Student: The target is a helix-turn-helix domain-containing protein from Aeromonas: MKEETTMSDEEIYFPNEVIWLQFEQGLSLLAAWRGNRGLSQAELADRLGISLGELVVMEQPDYQLTRQQLALLAEALNIQHEHLTD

The starting binder is a nanobody: QVQLQESGGGLVQPGGSLRLSCAASGFTLSGKASSWVRQAPGEGREWVSYITGRGSYKYYADSVKGRFTIARDNVKNTLYLLMDSLKSDDTAVYYCARAIPVRTPSGGTRNSTVWGQGTQVTVSS

The two are predicted to dock like this:
Amino acid sequence: MKEETTMSDEEIYFPNEVIWLQFEQGLSLLAAWRGNRGLSQAELADRLGISLGELVVMEQPDYQLTRQQLALLAEALNIQHEHLTD
Amino acid sequence: QVQLQESGGGLVQPGGSLRLSCAASGFTLSGKASSWVRQAPGEGREWVSYITGRGSYKYYADSVKGRFTIARDNVKNTLYLLMDSLKSDDTAVYYCARAIPVRTPSGGTRNSTVWGQGTQVTVSS
Repeated sequence: MKEETTMSDEEIYFPNEVIWLQFEQGLSLLAAWRGNRGLSQAELADRLGISLGELVVMEQPDYQLTRQQLALLAEALNIQHEHLTD
Repeated sequence: QVQLQESGGGLVQPGGSLRLSCAASGFTLSGKASSWVRQAPGEGREWVSYITGRGSYKYYADSVKGRFTIARDNVKNTLYLLMDSLKSDDTAVYYCARAIPVRTPSGGTRNSTVWGQGTQVTVSS
């Protein structure tokens, strides 16, 4: 189940925890969402069908997610693409 | 040296308006998310608003939705918080914040947060 309701307008729900994980803990946006969802890196990598090492690279703050990666991550994290767009 | 400097706070009556500014120096505000945070005396921090690096999406705490607007002027390298319909519960020190990627000694990157010094907003009749 999503923690947020599916949006029917332009407003995107953004949990306060995702914001403070980025700003207080220094996590990338992707890593902050994974933390909010309670997943280890290994668990998310498994959901994506990629290696742990690949996910670690994708979680670097300066990494640019591809369109395909965004789509897979949105599904795996049960969020919308816009939640990962920076 | 990277810095954020808030301004625009002050004393205002309930129902009034203020515009807070956050001027960035030593780095560019575009390209990474920026935030406004407030802290009232004796309370924890509350994340008030957030704008994405491209500015396509804006987020507001439920307590301020419909009353506050976040905006960024990339030419002036300045983040704004437009506050309308102010209430006494909005009294706090307001900070702007920006995550900046930095290299670690081990060769990777992590976010390090730049904070402003804060500007006081007081809503009182």

Where do they meet?

Tutor: The structures are modeled, so every binding effect here is a prediction, not a measurement. Numbering runs sequentially along each chain, without an antibody scheme. The binder's Trp47 and Tyr50 cover the target's helical Ile19 and Phe23. CDR2 reaches the target's acidic tail, ending in Asp86, while CDR3 meets the target loop from Gln60 to Asp62.

Student: How does T113Y change binding?

Tutor: It erodes predicted binding. Thr113 in CDR3 rests against target Phe23 and hydrogen-bonds to its backbone. With tyrosine, no reliable binding arrangement emerges; perhaps the ring is too bulky.

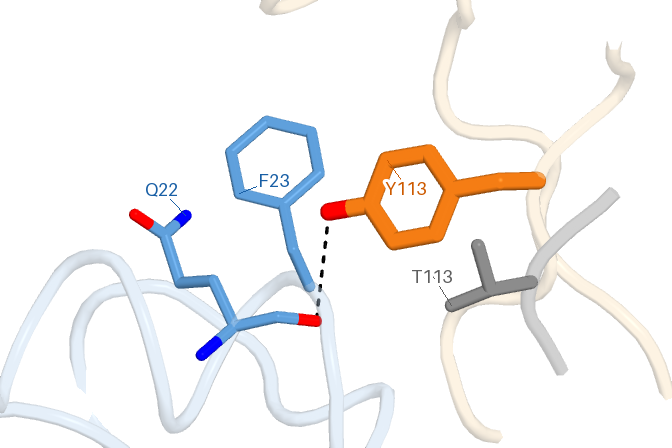
T113Y beside target Gln22 and Phe23, with the old side chain gray, the new one orange and target residues blue. The close-ups each come from a single predicted structure, whose polar contacts are dashed; only those that persist from model to model count as bonds in the text.

Student: Does A99L make the binder stickier?

Tutor: Yes, much stickier in the prediction, and this variant becomes the parent, the design that later replacements build on. Ala99 in CDR3 only grazes target Phe23, whereas leucine lies against both Gln22 and Phe23, probably filling space and burying the hydrophobic ring. Binder Thr52 also gains contact with target Asp86.

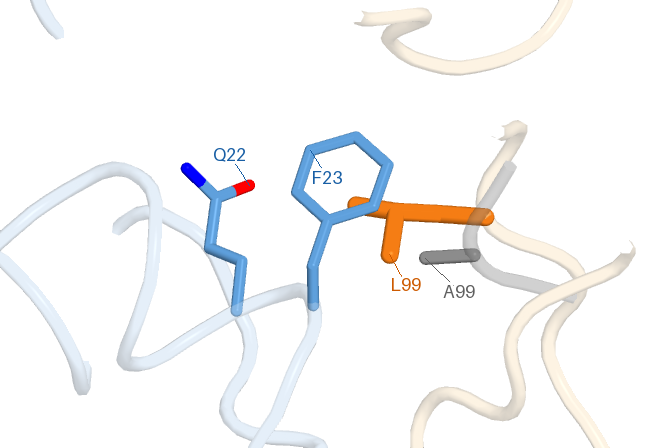
A99L beside target Gln22 and Phe23.

Student: What do S56D and T113A together mean for engagement?

Tutor: No real change is predicted, so the parent stays. CDR2 position 56 remains peripheral to target Thr85. Ala113 gives up the hydrogen bond to target Phe23, while binder Lys58 gains backbone bonds to target Glu10 and Ile12. These effects may be small or may cancel.

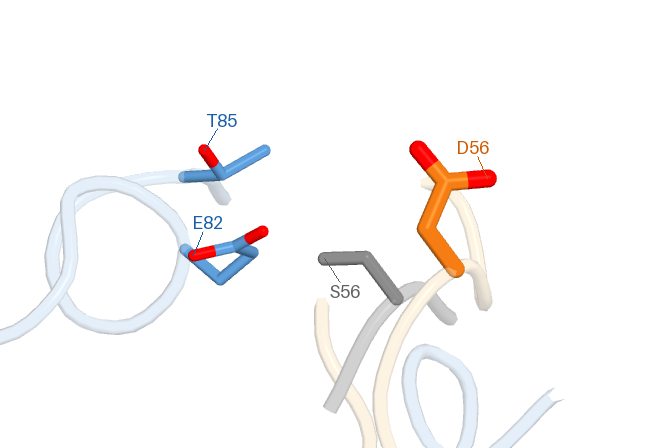
S56D with target Glu82 and Thr85.

Student: Is G53K expected to gain or lose affinity?

Tutor: It is expected to lose it. This CDR2 position keeps its backbone bond to target Asp86, and its neighbors add others, but binder Thr109 loses its backbone bond to target Gln60. The contacts don't clearly explain the decline.

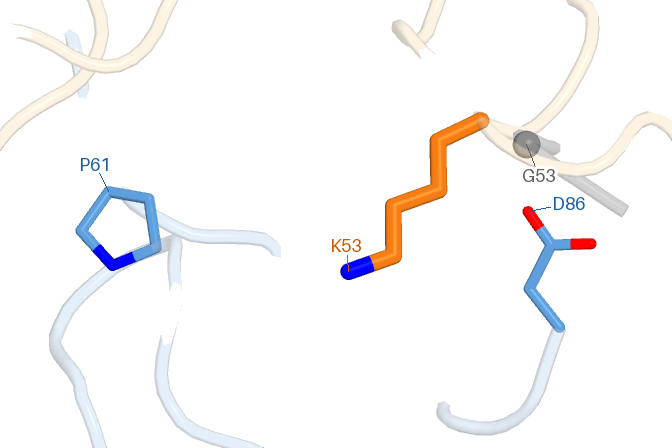
G53K with target Pro61 and Asp86.

Student: Your call on S34T: keep, cut, or indifferent?

Tutor: Indifferent; predicted binding is flat, and serine stays. Either CDR1 residue just brushes target Phe23, so the extra methyl seems to add little.

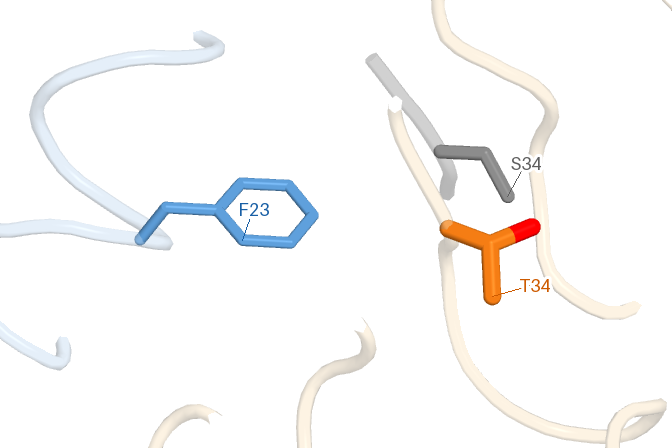
S34T near target Phe23.

Student: Is the S35A variant stronger than the parent?

Tutor: No, it is modeled as equivalent and isn't carried forward. Both CDR1 side chains sit against target Phe23, suggesting the hydroxyl is dispensable.

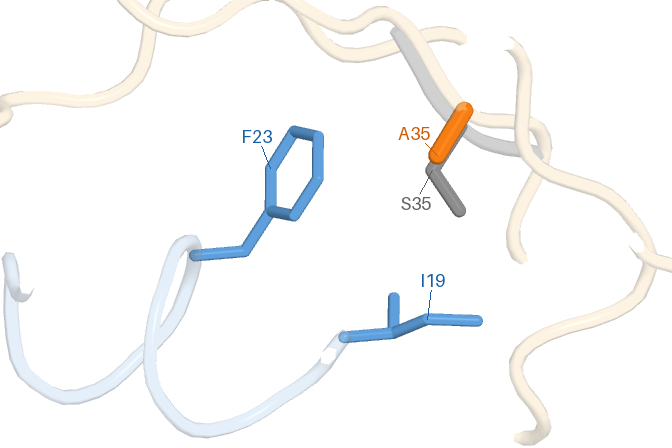
S35A with target Ile19 and Phe23.

Student: Briefly, what does G108P do?

Tutor: It weakens computed binding. Gly108 in CDR3 hardly reaches target Gln60, while proline presses against it. Added contact doesn't explain a loss, though proline might restrict a backbone shape the loop needs.

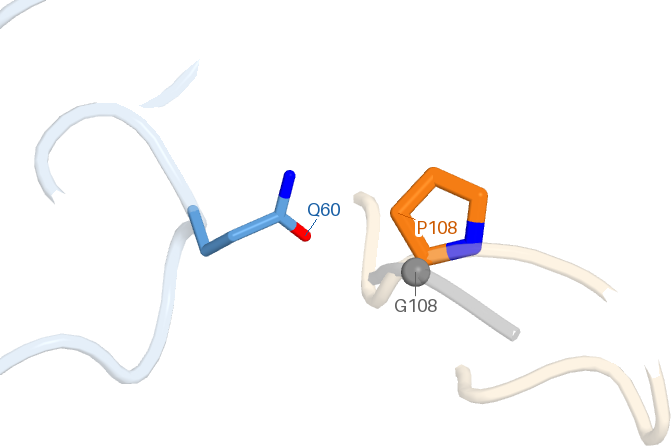
G108P beside target Gln60.

Student: Is the binder stickier with T52N?

Tutor: Yes, it is predicted to be stickier, making this the new parent. Thr52 in CDR2 leans on target Asp86; asparagine instead hydrogen-bonds to both the backbone and side chain of target Thr85. Its longer, neutral amide apparently suits this polar tail.

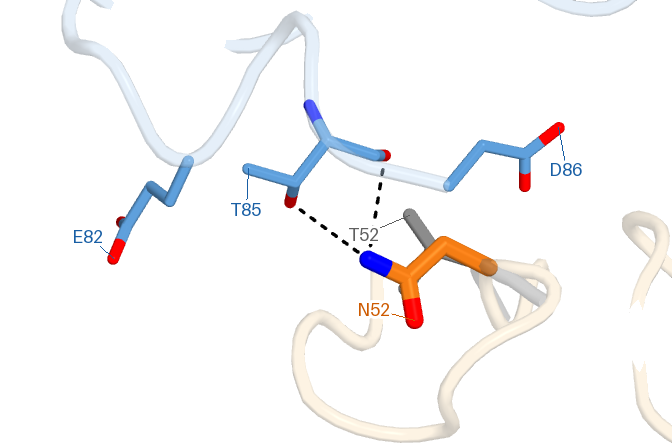
T52N with target Glu82, Thr85 and Asp86.

Student: Predict the consequence of T113A alone.

Tutor: Engagement is expected to stay about the same, so threonine remains. Alanine loses the bond to target Phe23's backbone and scarcely meets that residue, which suggests the bond contributes little.

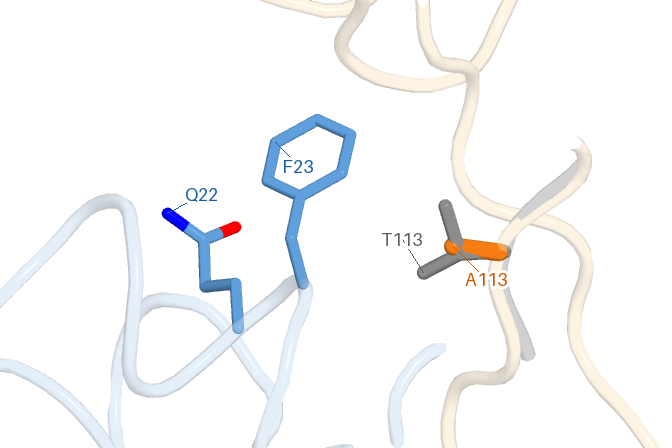
T113A near target Gln22 and Phe23.

Student: Is N52D predicted to gain or lose affinity?

Tutor: It is predicted to lose a great deal. Both hydrogen bonds to target Thr85 disappear, and the binder shifts position. Aspartate matches asparagine in size, but its side chain cannot donate hydrogen bonds, and the target's nearby Glu82 and Asp86 plausibly repel its charge.

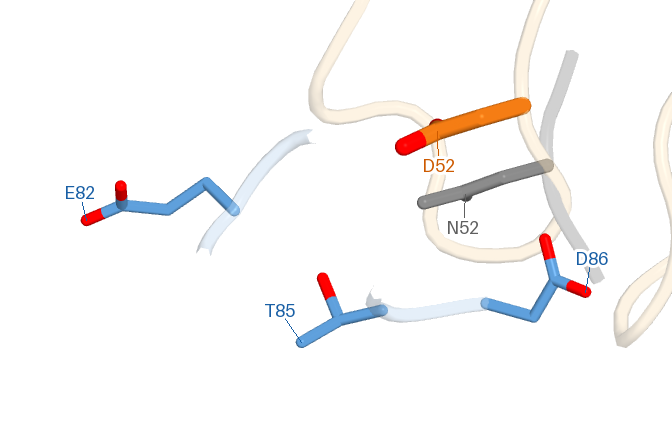
N52D with target Glu82, Thr85 and Asp86.

Student: S34T with P101V: keep, cut, or indifferent?

Tutor: Keep; predicted binding improves, and both enter the parent. Position 34 still only skims target Phe23. In CDR3, the parent's Pro101 has little contact with target Pro61, whereas valine nestles against Pro61 and Asp62. Binder Thr109 also gains contact with target Pro61. Since S34T alone is neutral in an earlier parent, valine is the likelier contributor, though it isn't tested separately.

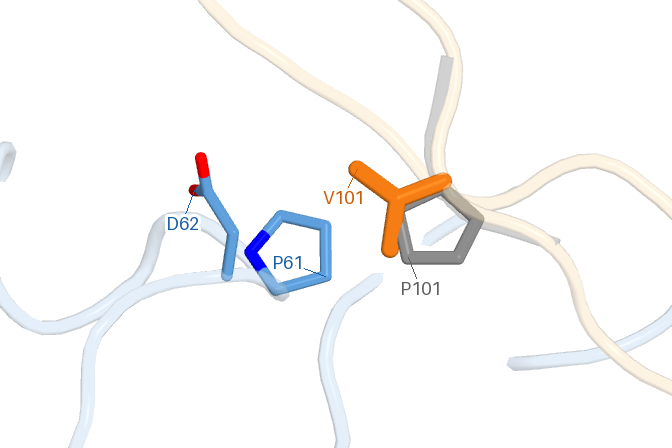
P101V beside target Pro61 and Asp62.

Student: Is the variant with T34S and T104I predicted to be a stronger binder?

Tutor: No, it is expected to be equivalent, and the parent stands. Serine retains the faint contact with target Phe23, and neither residue at CDR3 position 104 engages the target consistently.

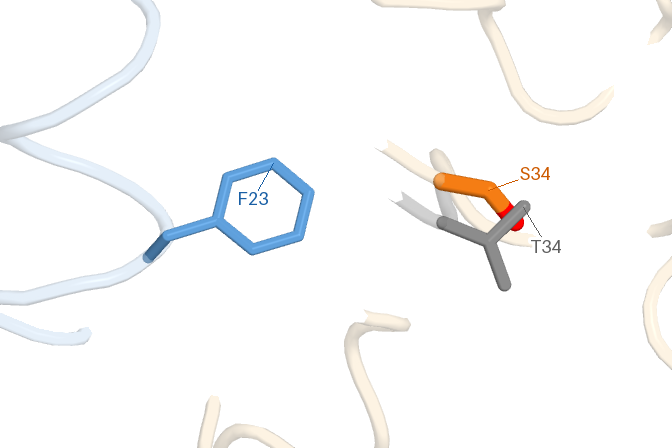
T34S near target Phe23.

Student: How does L99K affect binding?

Tutor: It erodes modeled binding. Lysine still lies against target Gln22 and Phe23, even adding a hydrogen bond to Gln22, but binder Thr109 loses its hold on target Pro61 and Asp62. Burying a charge where leucine fits may cost more than the bond repays.

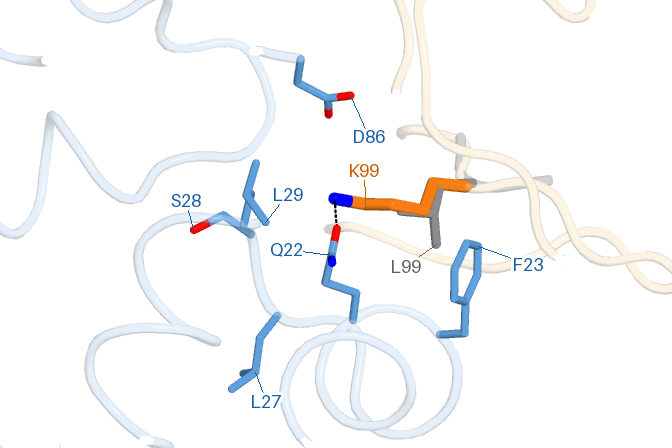
L99K among target residues including Gln22, Phe23, Leu29 and Asp86.

Student: Does S35A make the current parent stickier?

Tutor: No, about equally sticky by prediction, so serine stays. Alanine again preserves the contact with target Phe23.

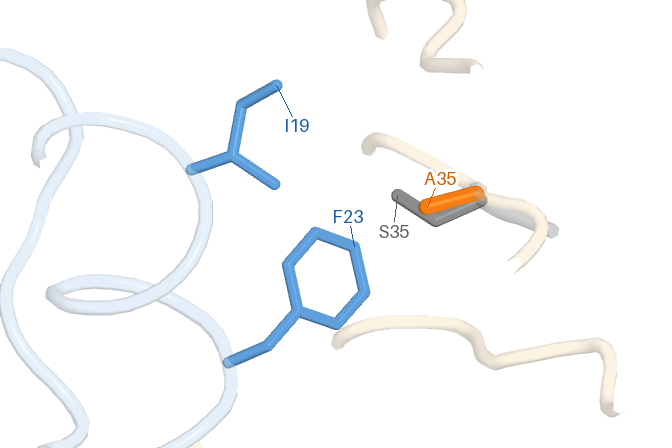
S35A beside target Ile19 and Phe23.

Student: What should A33W with A97Y do to engagement?

Tutor: The prediction is far weaker engagement. Both alanines, in CDR1 and CDR3 respectively, touch target Phe23. The aromatics keep that contact; Trp33 also reaches target Phe14 and Asp86, and Tyr97 bonds to Phe23's backbone. But the binder shifts, separating its Trp47 from target Glu24 and its Tyr50 from target Phe14. Crowding seems likely, though neither replacement can be blamed alone.

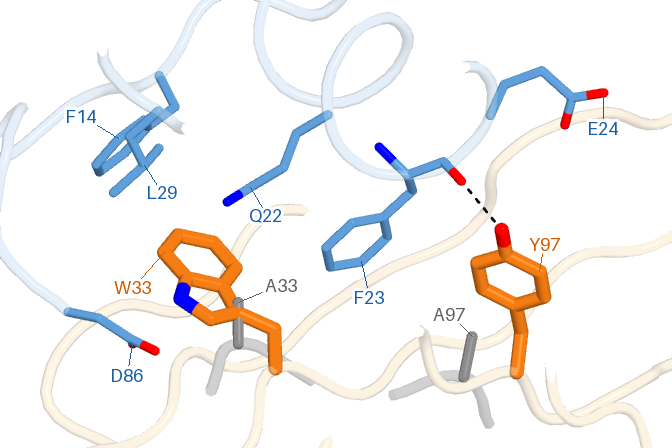
A33W and A97Y among target residues including Phe14, Phe23, Glu24 and Asp86.

Student: Is the K32G variant predicted to gain or lose affinity?

Tutor: Neither; predicted affinity holds, and lysine remains. Glycine removes this CDR1 residue's salt bridge to target Asp86, and binder Ala33 and Tyr50 lose contacts with target Phe23 and Gln22, respectively. The contacts don't explain this tolerance, although salt bridges exposed to water often contribute little.

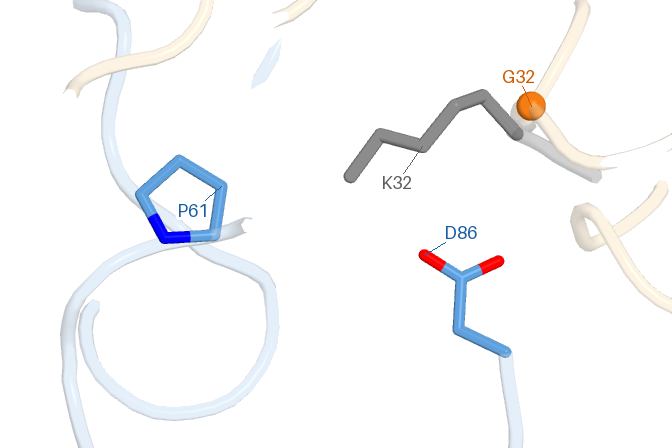
K32G with target Pro61 and Asp86.

Student: What's your call on N52D with G53D?

Tutor: Cut; predicted binding is far worse. The parent's Asn52 bonds to target Thr85, and its Gly53 to target Asp86. With two aspartates, no dependable complex emerges. Repulsion from the acidic tail is plausible, but N52D is very damaging alone, so G53D's share is unknown.

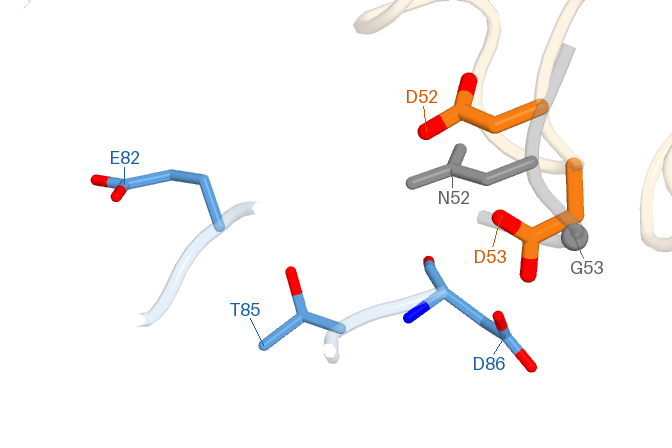
N52D and G53D with target Glu82, Thr85 and Asp86.

Student: Which design comes out best overall?

Tutor: The one carrying S34T, T52N, A99L and P101V, predicted to bind far better than the start, with a confidently modeled interface: QVQLQESGGGLVQPGGSLRLSCAASGFTLSGKATSWVRQAPGEGREWVSYINGRGSYKYYADSVKGRFTIARDNVKNTLYLLMDSLKSDDTAVYYCARLIVVRTPSGGTRNSTVWGQGTQVTVSS

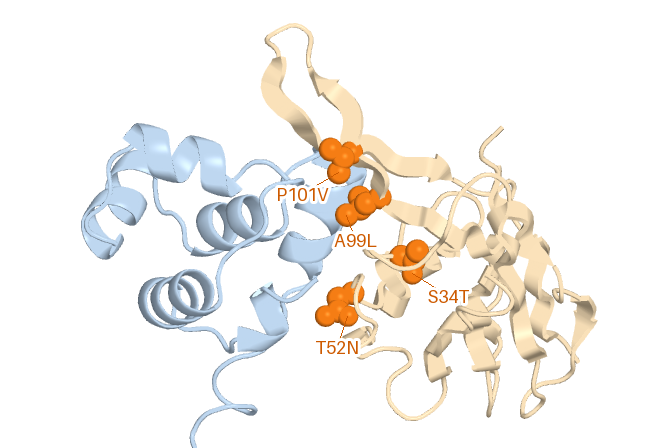
The final complex, with the target pale blue, the binder pale orange and side chains that differ from the start as orange spheres.

Student: So what does this target want from a binder?

Tutor: The predictions favor a snug hydrophobic cover over target Phe14, Ile19 and Phe23, supplied by binder Trp47, Tyr50, Tyr59 and Leu99. At 99, leucine outperforms both short alanine and charged lysine. They also favor a neutral hydrogen-bond donor, Asn52, facing target Thr85, glycine at binder positions 53 and 108, and probably branched, nonpolar Val101 against target Pro61 and Asp62.

Binder positions 32, 34, 35 and 104 appear tolerant of the replacements tried, and 113 accepts alanine. The predictions argue against negative charge at 52, tyrosine at 113, and large aromatics at 33 and 97 together, where small side chains already meet target Phe23.